# Exploring nanobody substitutions against a cupin domain-containing protein

The target is a cupin domain-containing protein from the Terrabacteria group.

Target sequence: MFPVGNPNVAYEKYFTGRTFLAPLTSGQSMGVANVTFIDGAHTFWHIHHGTCQILVAESGSGYVQIWGQEPVELIPGVVFTVPEGVKHWHGAAPGKMMQHLSIMQSNSEVSTEWLEPVDAKFFESLRK

Starting nanobody, numbered sequentially rather than by an antibody scheme: EVQLVESGGGLVQAGGSLRLSCVASGISLSNRIMAWYRQPPGNERDWVATIDGDDTSYADSVKGRFTVSRDNAKNTLYLQMNSLEPEDTATYYCWDPDAMIWGQGTLVTVSS

This is the structural model for those sequences.
């Protein structure tokens, strides 16, 4: 099991709901962090520049969605790669918790562009 | 090449103060979210403080005692640590969450 870490204060104003972040690496090439989403918490729409983002679903139930495509369910064992420069969001399904690893390059060319919140009616429609 | 270099750590008696510095090169800190983490001996890294523009946030264990700030002219992030306690003993790191870049750390030891 990976640690839950601390409340995700660095990005909390770009997330809906409560999340926790545990940075797992201190290397110079790749960054790995465990992210825990509580009770339907999820990111706003965003873009990672200079890196792809690999999501490794560890526990719970959630989604990742590339802009313009249908959401893809994140359940334990699913690995999903968001290509560099692609608008997306991810997080727990409504009423669920979810944990995933986030794997990205770690260098000066990497930045995150935070966009709008996920539409609340659309998000709630993902409830099963 | 982006580098974050911490300094200012050392040995201090309980109740004392230290100011840590994190000098950045290769990027400007003025537009970035920056954070301080600390790693107590034999433990994982714990979040300490975050600065995002003028907004600052602190872990409950340091609130009221620690202050994060930055000096854009010197491209430097600061952590002013007051009323230090033995449990504040740790290696302190600055972190750029967007670039996922850590500094090398500066050791703070608080003796009772």
């Amino acid at each position: 099991m990976f640690p839950v870490g601390n409340p995700n204060v660095a990005y909390e104003k770009y997330f809906t709901g409560r999340t926790f972040l545990a940075p797992l690496t201190s290397g110079q090439s790749m960054g790995v962090a465990n992210v825990t989403f509580i009770d339907g918490a999820h990111t706003f729409w965003h873009i990672h520049h200079g890196t792809c983002q690999i999501l490794v679903a560890e526990s719970g139930s959630g989604y990742v969605q590339i802009w313009g495509q249908e959401p893809v369910e994140l359940i334990p064992g699913v690995v999903f790669t968001v290509p560099e420069g692609v608008k997306h969001w991810h997080g727990a399904a409504p009423g669920k918790m979810m944990q995933h690893l986030s794997i990205m390059q770690s260098n000066s060319e990497v930045s995150t562009e935070w966009l709008e919140p996920v539409d609340a009616k659309f998000f709630e429609s993902l409830r099963k | 090449e982006v580098q974050l270099v911490e300094s200012g750590g050392g040995l201090v008696q309980a109740g004392g103060s230290l100011r840590l510095s994190c000098v950045a090169s290769g990027i400007s800190l003025s537009n970035r979210i920056m954070a301080w983490y600390r790693q107590p001996p034999g433990n994982e890294r714990d979040w300490v403080a975050t600065i995002d523009g003028d907004d600052t946030s602190y872990a409950d264990s340091v609130k009221g005692r620690f202050t994060v700030s930055r000096d854009n002219a010197k491209n430097t992030l600061y952590l002013q640590m007051n009323s230090l306690e033995p449990e504040d003993t740790a290696t302190y790191y600055c972190w750029d969450p967007d670039a996922m870049i850590w500094g090398q750390g500066t050791l703070v030891t608080v003796s009772s």

All structures and binding outcomes here are computed predictions, not experimental measurements.

## P97D

Does P97D make the nanobody a less effective binder? No, it is predicted to be about equally effective. In CDR3, proline rests against target Y11 and hydrogen-bonds to it through the backbone. Aspartate keeps the packing and bonds through its side chain, apparently an even trade. The starting design remains the template, the best design so far.

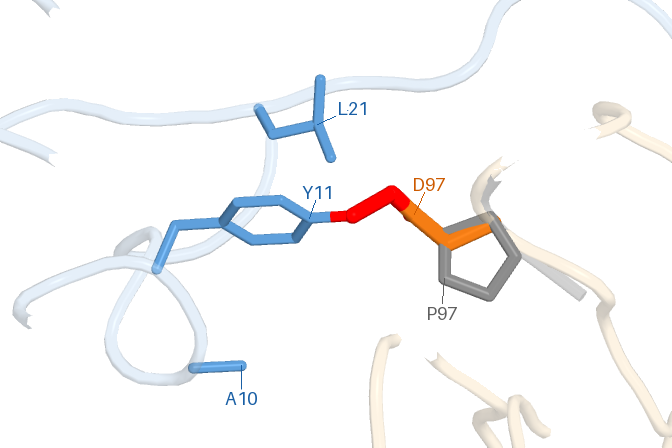
P97D near target A10, Y11 and L21, with the old side chain gray, the new one orange and target residues blue. Only one of the repeated predictions is pictured each time, with dashes for its possible hydrogen bonds; the text goes by what most predictions agree on, which may be fewer bonds.

## N31L

What's the verdict on N31L? Neutral: modelled binding is essentially unchanged. Neither asparagine nor leucine makes a lasting target contact from this CDR1 position, which probably explains why the change in polarity matters so little.

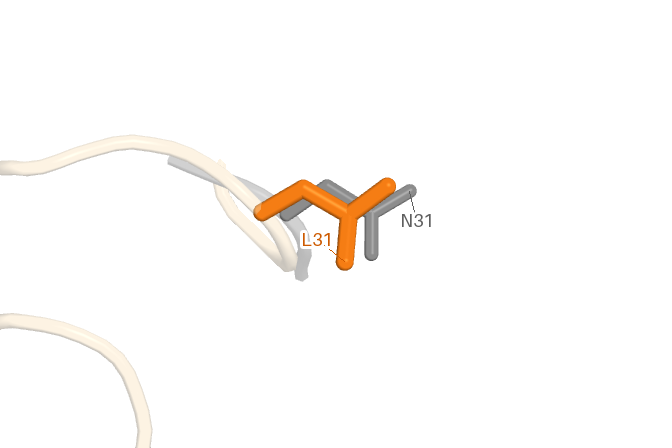
N31L, with no target residue close enough to draw.

## I33W

What is the expected effect of I33W? It is expected to diminish binding. The CDR1 isoleucine nestles against target A10 and Y11, whereas the tryptophan variant cannot be placed reliably. The large ring may not fit, though there are no new contacts to confirm that.

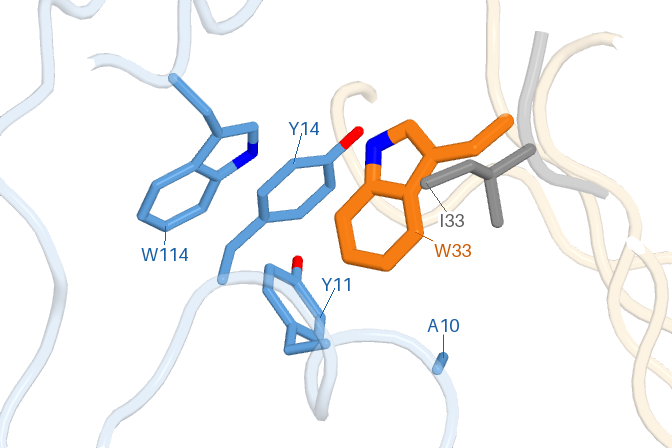
I33W beside target A10, Y11, Y14 and W114.

## S57V

Does S57V hold the target more firmly than the template does? No, about as firmly in the prediction. Serine in CDR2 only grazes target V9, while valine packs against both V9 and A10. However, binder I33 loses its contact with A10, and binder P97 its bond to target Y11, perhaps cancelling the gain.

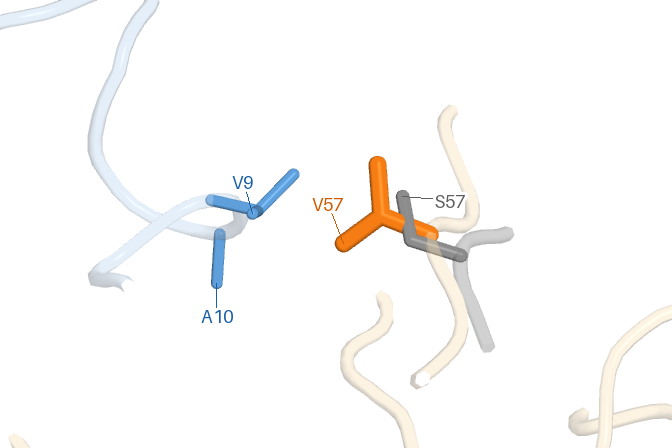
S57V beside target V9 and A10.

## D55I

Is D55I likely to improve, impair or maintain binding? It is predicted to impair it. The CDR2 aspartate lies just within reach of target K13, and with isoleucine no dependable binding arrangement emerges. A negative charge near that lysine may matter even with little direct contact.

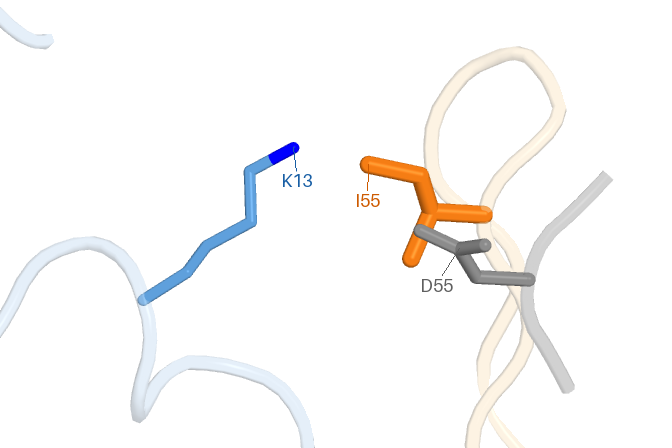
D55I near target K13.

## P97K

Would you regret ordering P97K? Not really, as computed binding hardly changes. Lysine lies against target Y11 and reaches L21. Binder positions 97 and 98 lose their hydrogen bonds to Y11, but new ones elsewhere, to target Y14, V110 and T112, may compensate.

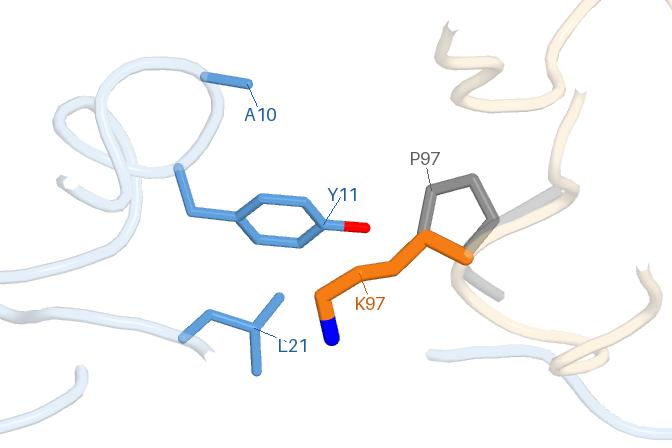
P97K with target A10, Y11 and L21.

## M100H

Does M100H weaken the binder? No, it is predicted to bind about as well. Methionine in CDR3 touches target G31, M104 and S106. Histidine gives up G31, keeps the others and hydrogen-bonds to the backbone of target Q105, suggesting that a polar group is tolerated here.

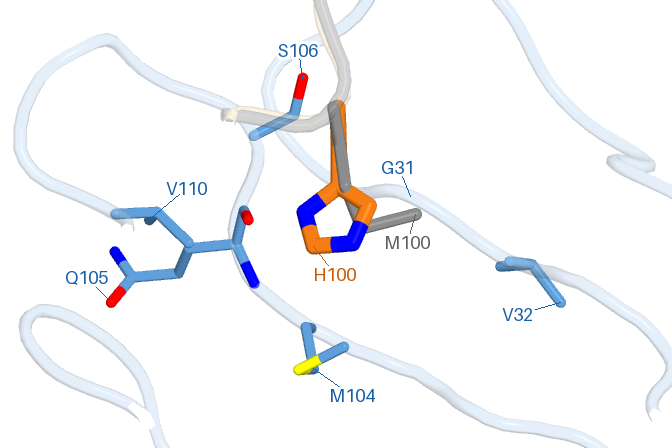
M100H among target G31, V32, M104, Q105, S106 and V110.

## M100N

How does M100N fare? The prediction is neutral. Asparagine replaces methionine's packing with a side-chain hydrogen bond to target S106. Framework contacts with target P23 and T25 disappear while the loops gain bonds to target Y14, V110 and T112, plausibly balancing out.

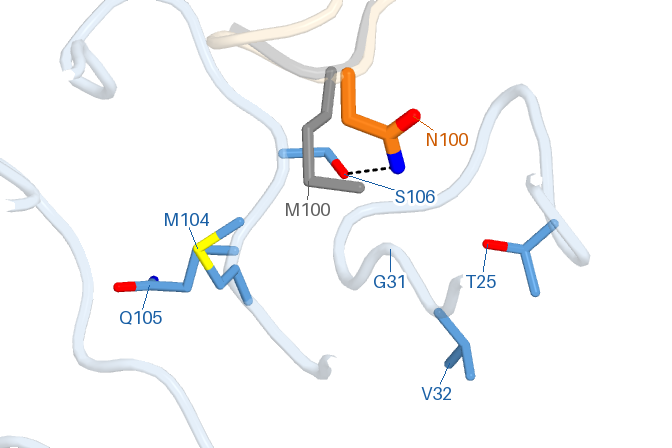
M100N with target residues including G31, M104 and S106.

## D52Q

What should we expect from D52Q? Weaker predicted binding. The CDR2 aspartate forms a salt bridge with target K13, which neutral glutamine cannot do, and the variant's placement becomes uncertain. Together with D55I, this suggests that the lysine favors acidic partners.

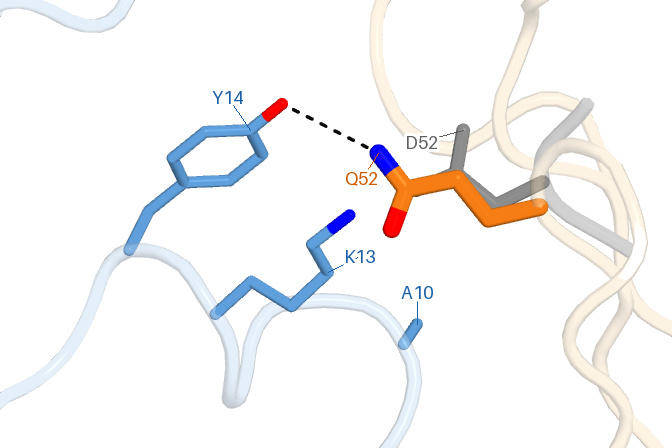
D52Q near target A10, K13 and Y14.

## G26S

Does G26S leave the target more firmly bound? Yes, according to the prediction, and it becomes the template. The CDR1 glycine has no stable contact, and serine merely brushes target S108, so local contacts don't explain the gain. Elsewhere, binder R32, D52 and D98 gain hydrogen bonds to target V110, Y14 and T112 respectively, although binder Y37 and M100 lose contacts. Replacing flexible glycine may change how the loops settle.

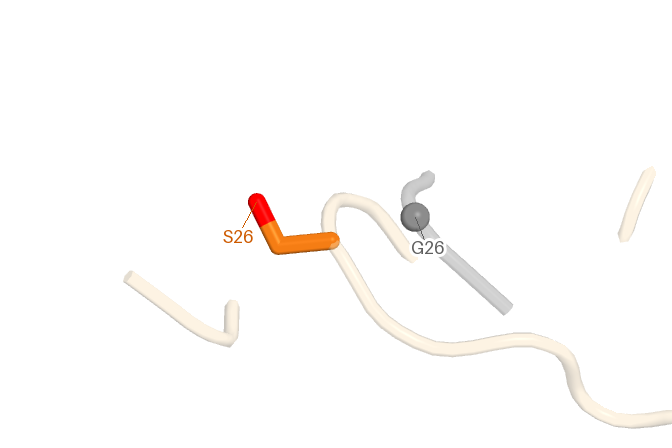
G26S, with no target residue near enough to show.

## M100T

Does M100T improve, impair or maintain binding? It impairs modelled binding, so the G26S template stays. Methionine here packs against target G31, V32 and M104. Threonine instead hydrogen-bonds to target Q105 and S106, while binder D98 loses its bond to the backbone of target T112. The new polar contacts apparently don't cover the losses.

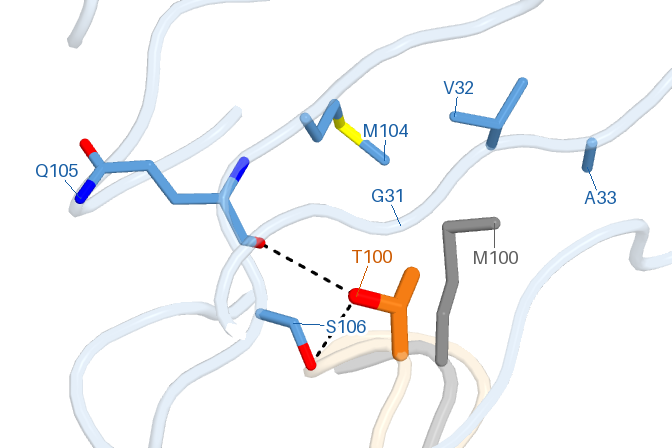
M100T among target G31, V32, A33, M104, Q105 and S106.

## I27H

Is I27H an order you'd regret? Not really, since predicted binding is about the same. Histidine in CDR1 settles against target S108, which isoleucine scarcely reaches. Binder I33 and D52 lose packing against target Y14 and K13, possibly offsetting that. The substitution is not kept.

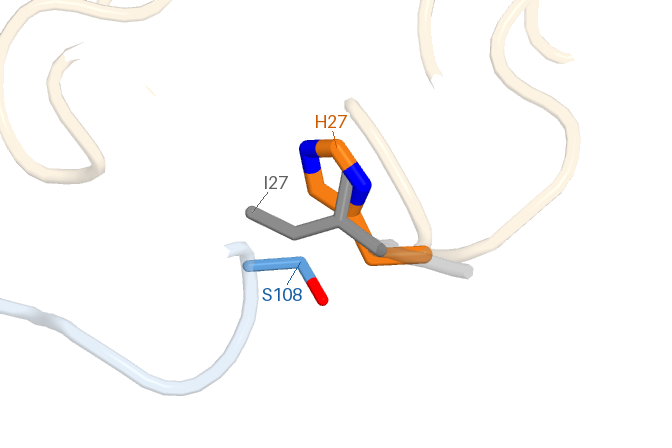
I27H beside target S108.

## A99L

Does A99L make the binder less effective? No, it is predicted to be more effective. Leucine in CDR3 keeps alanine's backbone hydrogen bond to target S106 and adds packing against S106 and V110. The longer nonpolar side chain probably covers surface that alanine cannot reach. Binder I27 and R45 also gain contacts, and the template is now G26S+A99L.

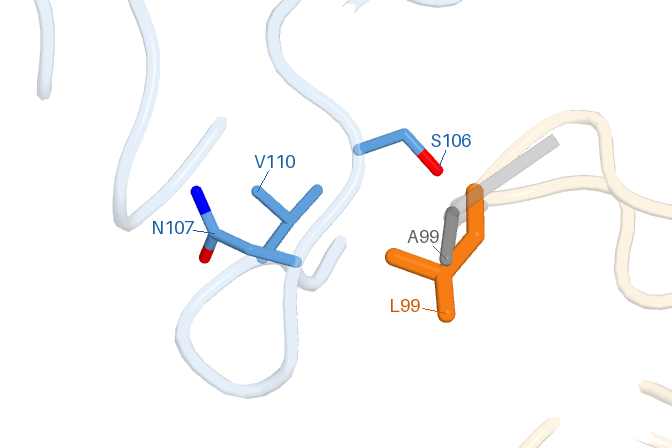
A99L with target S106, N107 and V110.

## L99S

What's the verdict on L99S? Strongly unfavorable, with far weaker predicted binding. Serine preserves the backbone bond to target S106 but loses the packing against S106 and V110. That points to leucine's nonpolar side chain as the valuable part, and leucine stays.

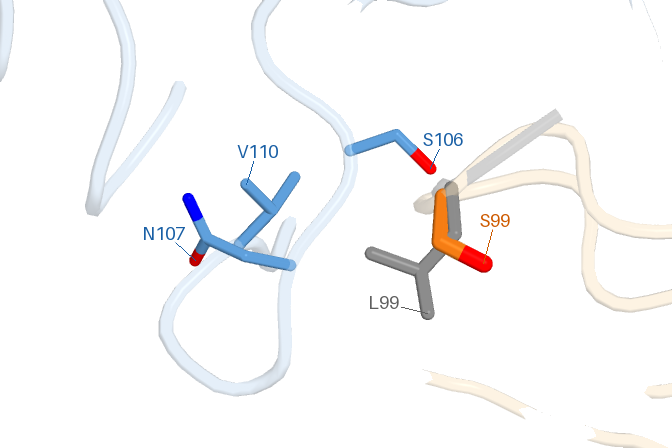
L99S with target S106, N107 and V110.

## D98E

What effect is expected from D98E? It is expected to reduce binding. The CDR3 aspartate's side chain hydrogen-bonds to target Y11 and T112. Glutamate keeps T112 but bonds to Y11 only through its backbone, and binder R32 lets go of target V110. With charge unchanged, the extra length is the likely problem.

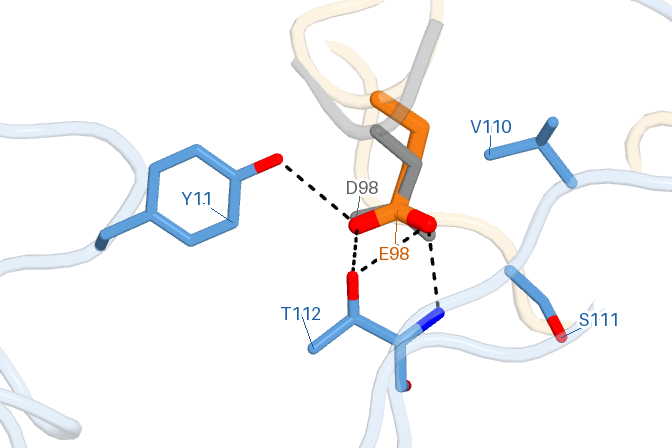
D98E near target Y11, V110, S111 and T112.

## M100T

Does M100T tighten the hold of the G26S+A99L template? No, the computed hold is about as firm, and methionine stays. Methionine contacts target G31, A33 and M104, while threonine contacts G31 and P23. This time it exchanges one nonpolar surface for another, which may be why it carries no clear cost.

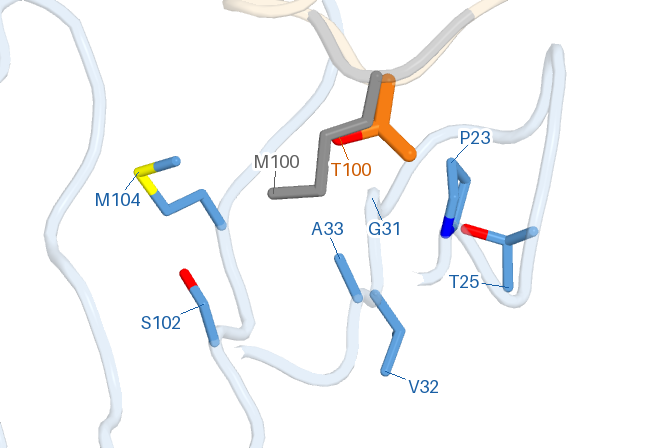
M100T with target residues including P23, G31, A33 and M104.

## T50I

Will T50I improve, impair or maintain binding? It is predicted to improve it. Threonine in CDR2 rests on target A10, and isoleucine covers both V9 and A10. Dropping the hydroxyl for more hydrocarbon plausibly suits these nonpolar residues. Binder W95 also picks up target L21, while binder M100 leaves target M104. The template becomes G26S+T50I+A99L.

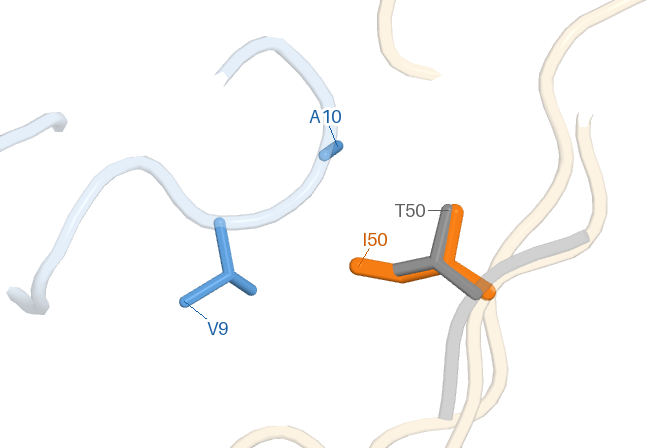
T50I beside target V9 and A10.

## M100T

Would you regret ordering M100T on this template? No, it improves predicted binding and is kept. Methionine lies against target G31, V32 and A33, whereas threonine packs only against target P23, so the contacts alone don't account for the gain. T50I is the only sequence difference from the previous attempt, suggesting that it changes what fits at position 100.

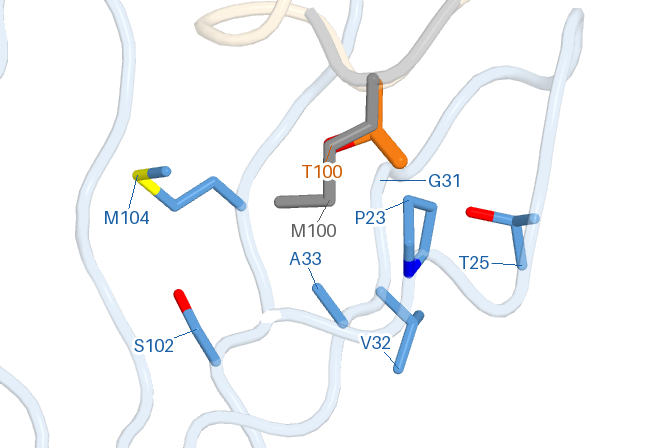
M100T with target residues including P23, G31, V32 and A33.

## L99Y

Does L99Y make the nanobody less effective? Yes, it is predicted to bind far less well, and leucine is retained. Leucine fits against target S106 and V110, but the tyrosine variant yields no trustworthy model of the complex. Its rigid, polar-tipped ring is probably too large for this spot.

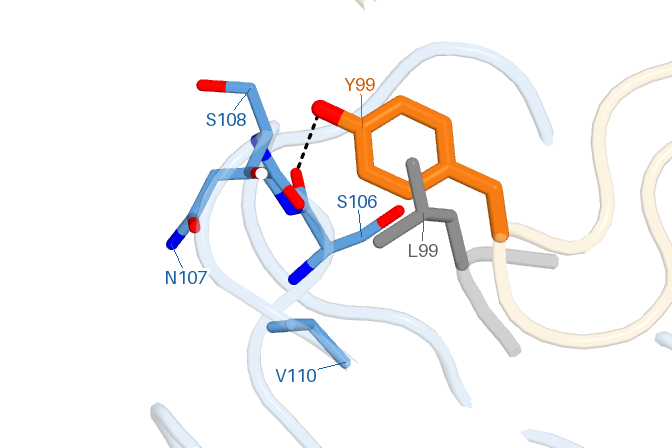
L99Y near target S106, N107, S108 and V110.

## What this target wants from a binder

The best design is G26S+T50I+A99L+M100T. It is predicted to bind far better than the starting nanobody, and its interface is modelled with confidence.

Final sequence: EVQLVESGGGLVQAGGSLRLSCVASSISLSNRIMAWYRQPPGNERDWVAIIDGDDTSYADSVKGRFTVSRDNAKNTLYLQMNSLEPEDTATYYCWDPDLTIWGQGTLVTVSS

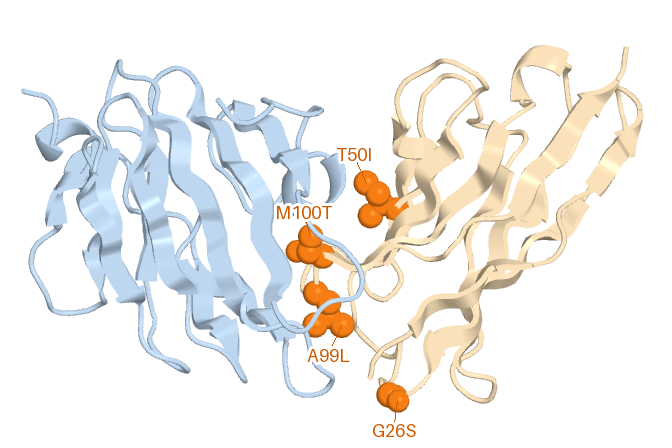
The final complex, with the target pale blue, the binder pale orange and the side chains that differ from the start as orange spheres.

The predictions favor medium-sized aliphatic side chains where the target offers nonpolar surface: binder I50 against target V9 and A10, and binder L99 against target S106 and V110. At position 99, alanine does worse than leucine, and serine and tyrosine do far worse. Binder position 33, against target Y11 and Y14, likewise prefers isoleucine to tryptophan. Binder W95 covers target L21 and P23, though no variant tests it.

They also favor keeping the binder's aspartates. D52 and D55 both form salt bridges with target K13 in the final model, and D98 hydrogen-bonds to target Y11 and T112. The changes to avoid are removing the charges near K13 and lengthening D98.

Serine is favored over glycine at binder position 26, probably for indirect reasons, while the substitutions tried at 27, 31, 57 and 97 make little difference. Threonine at position 100, against target P23, is favored only once G26S, A99L and T50I are all present, so a substitution rejected on one template can be worth retesting on another.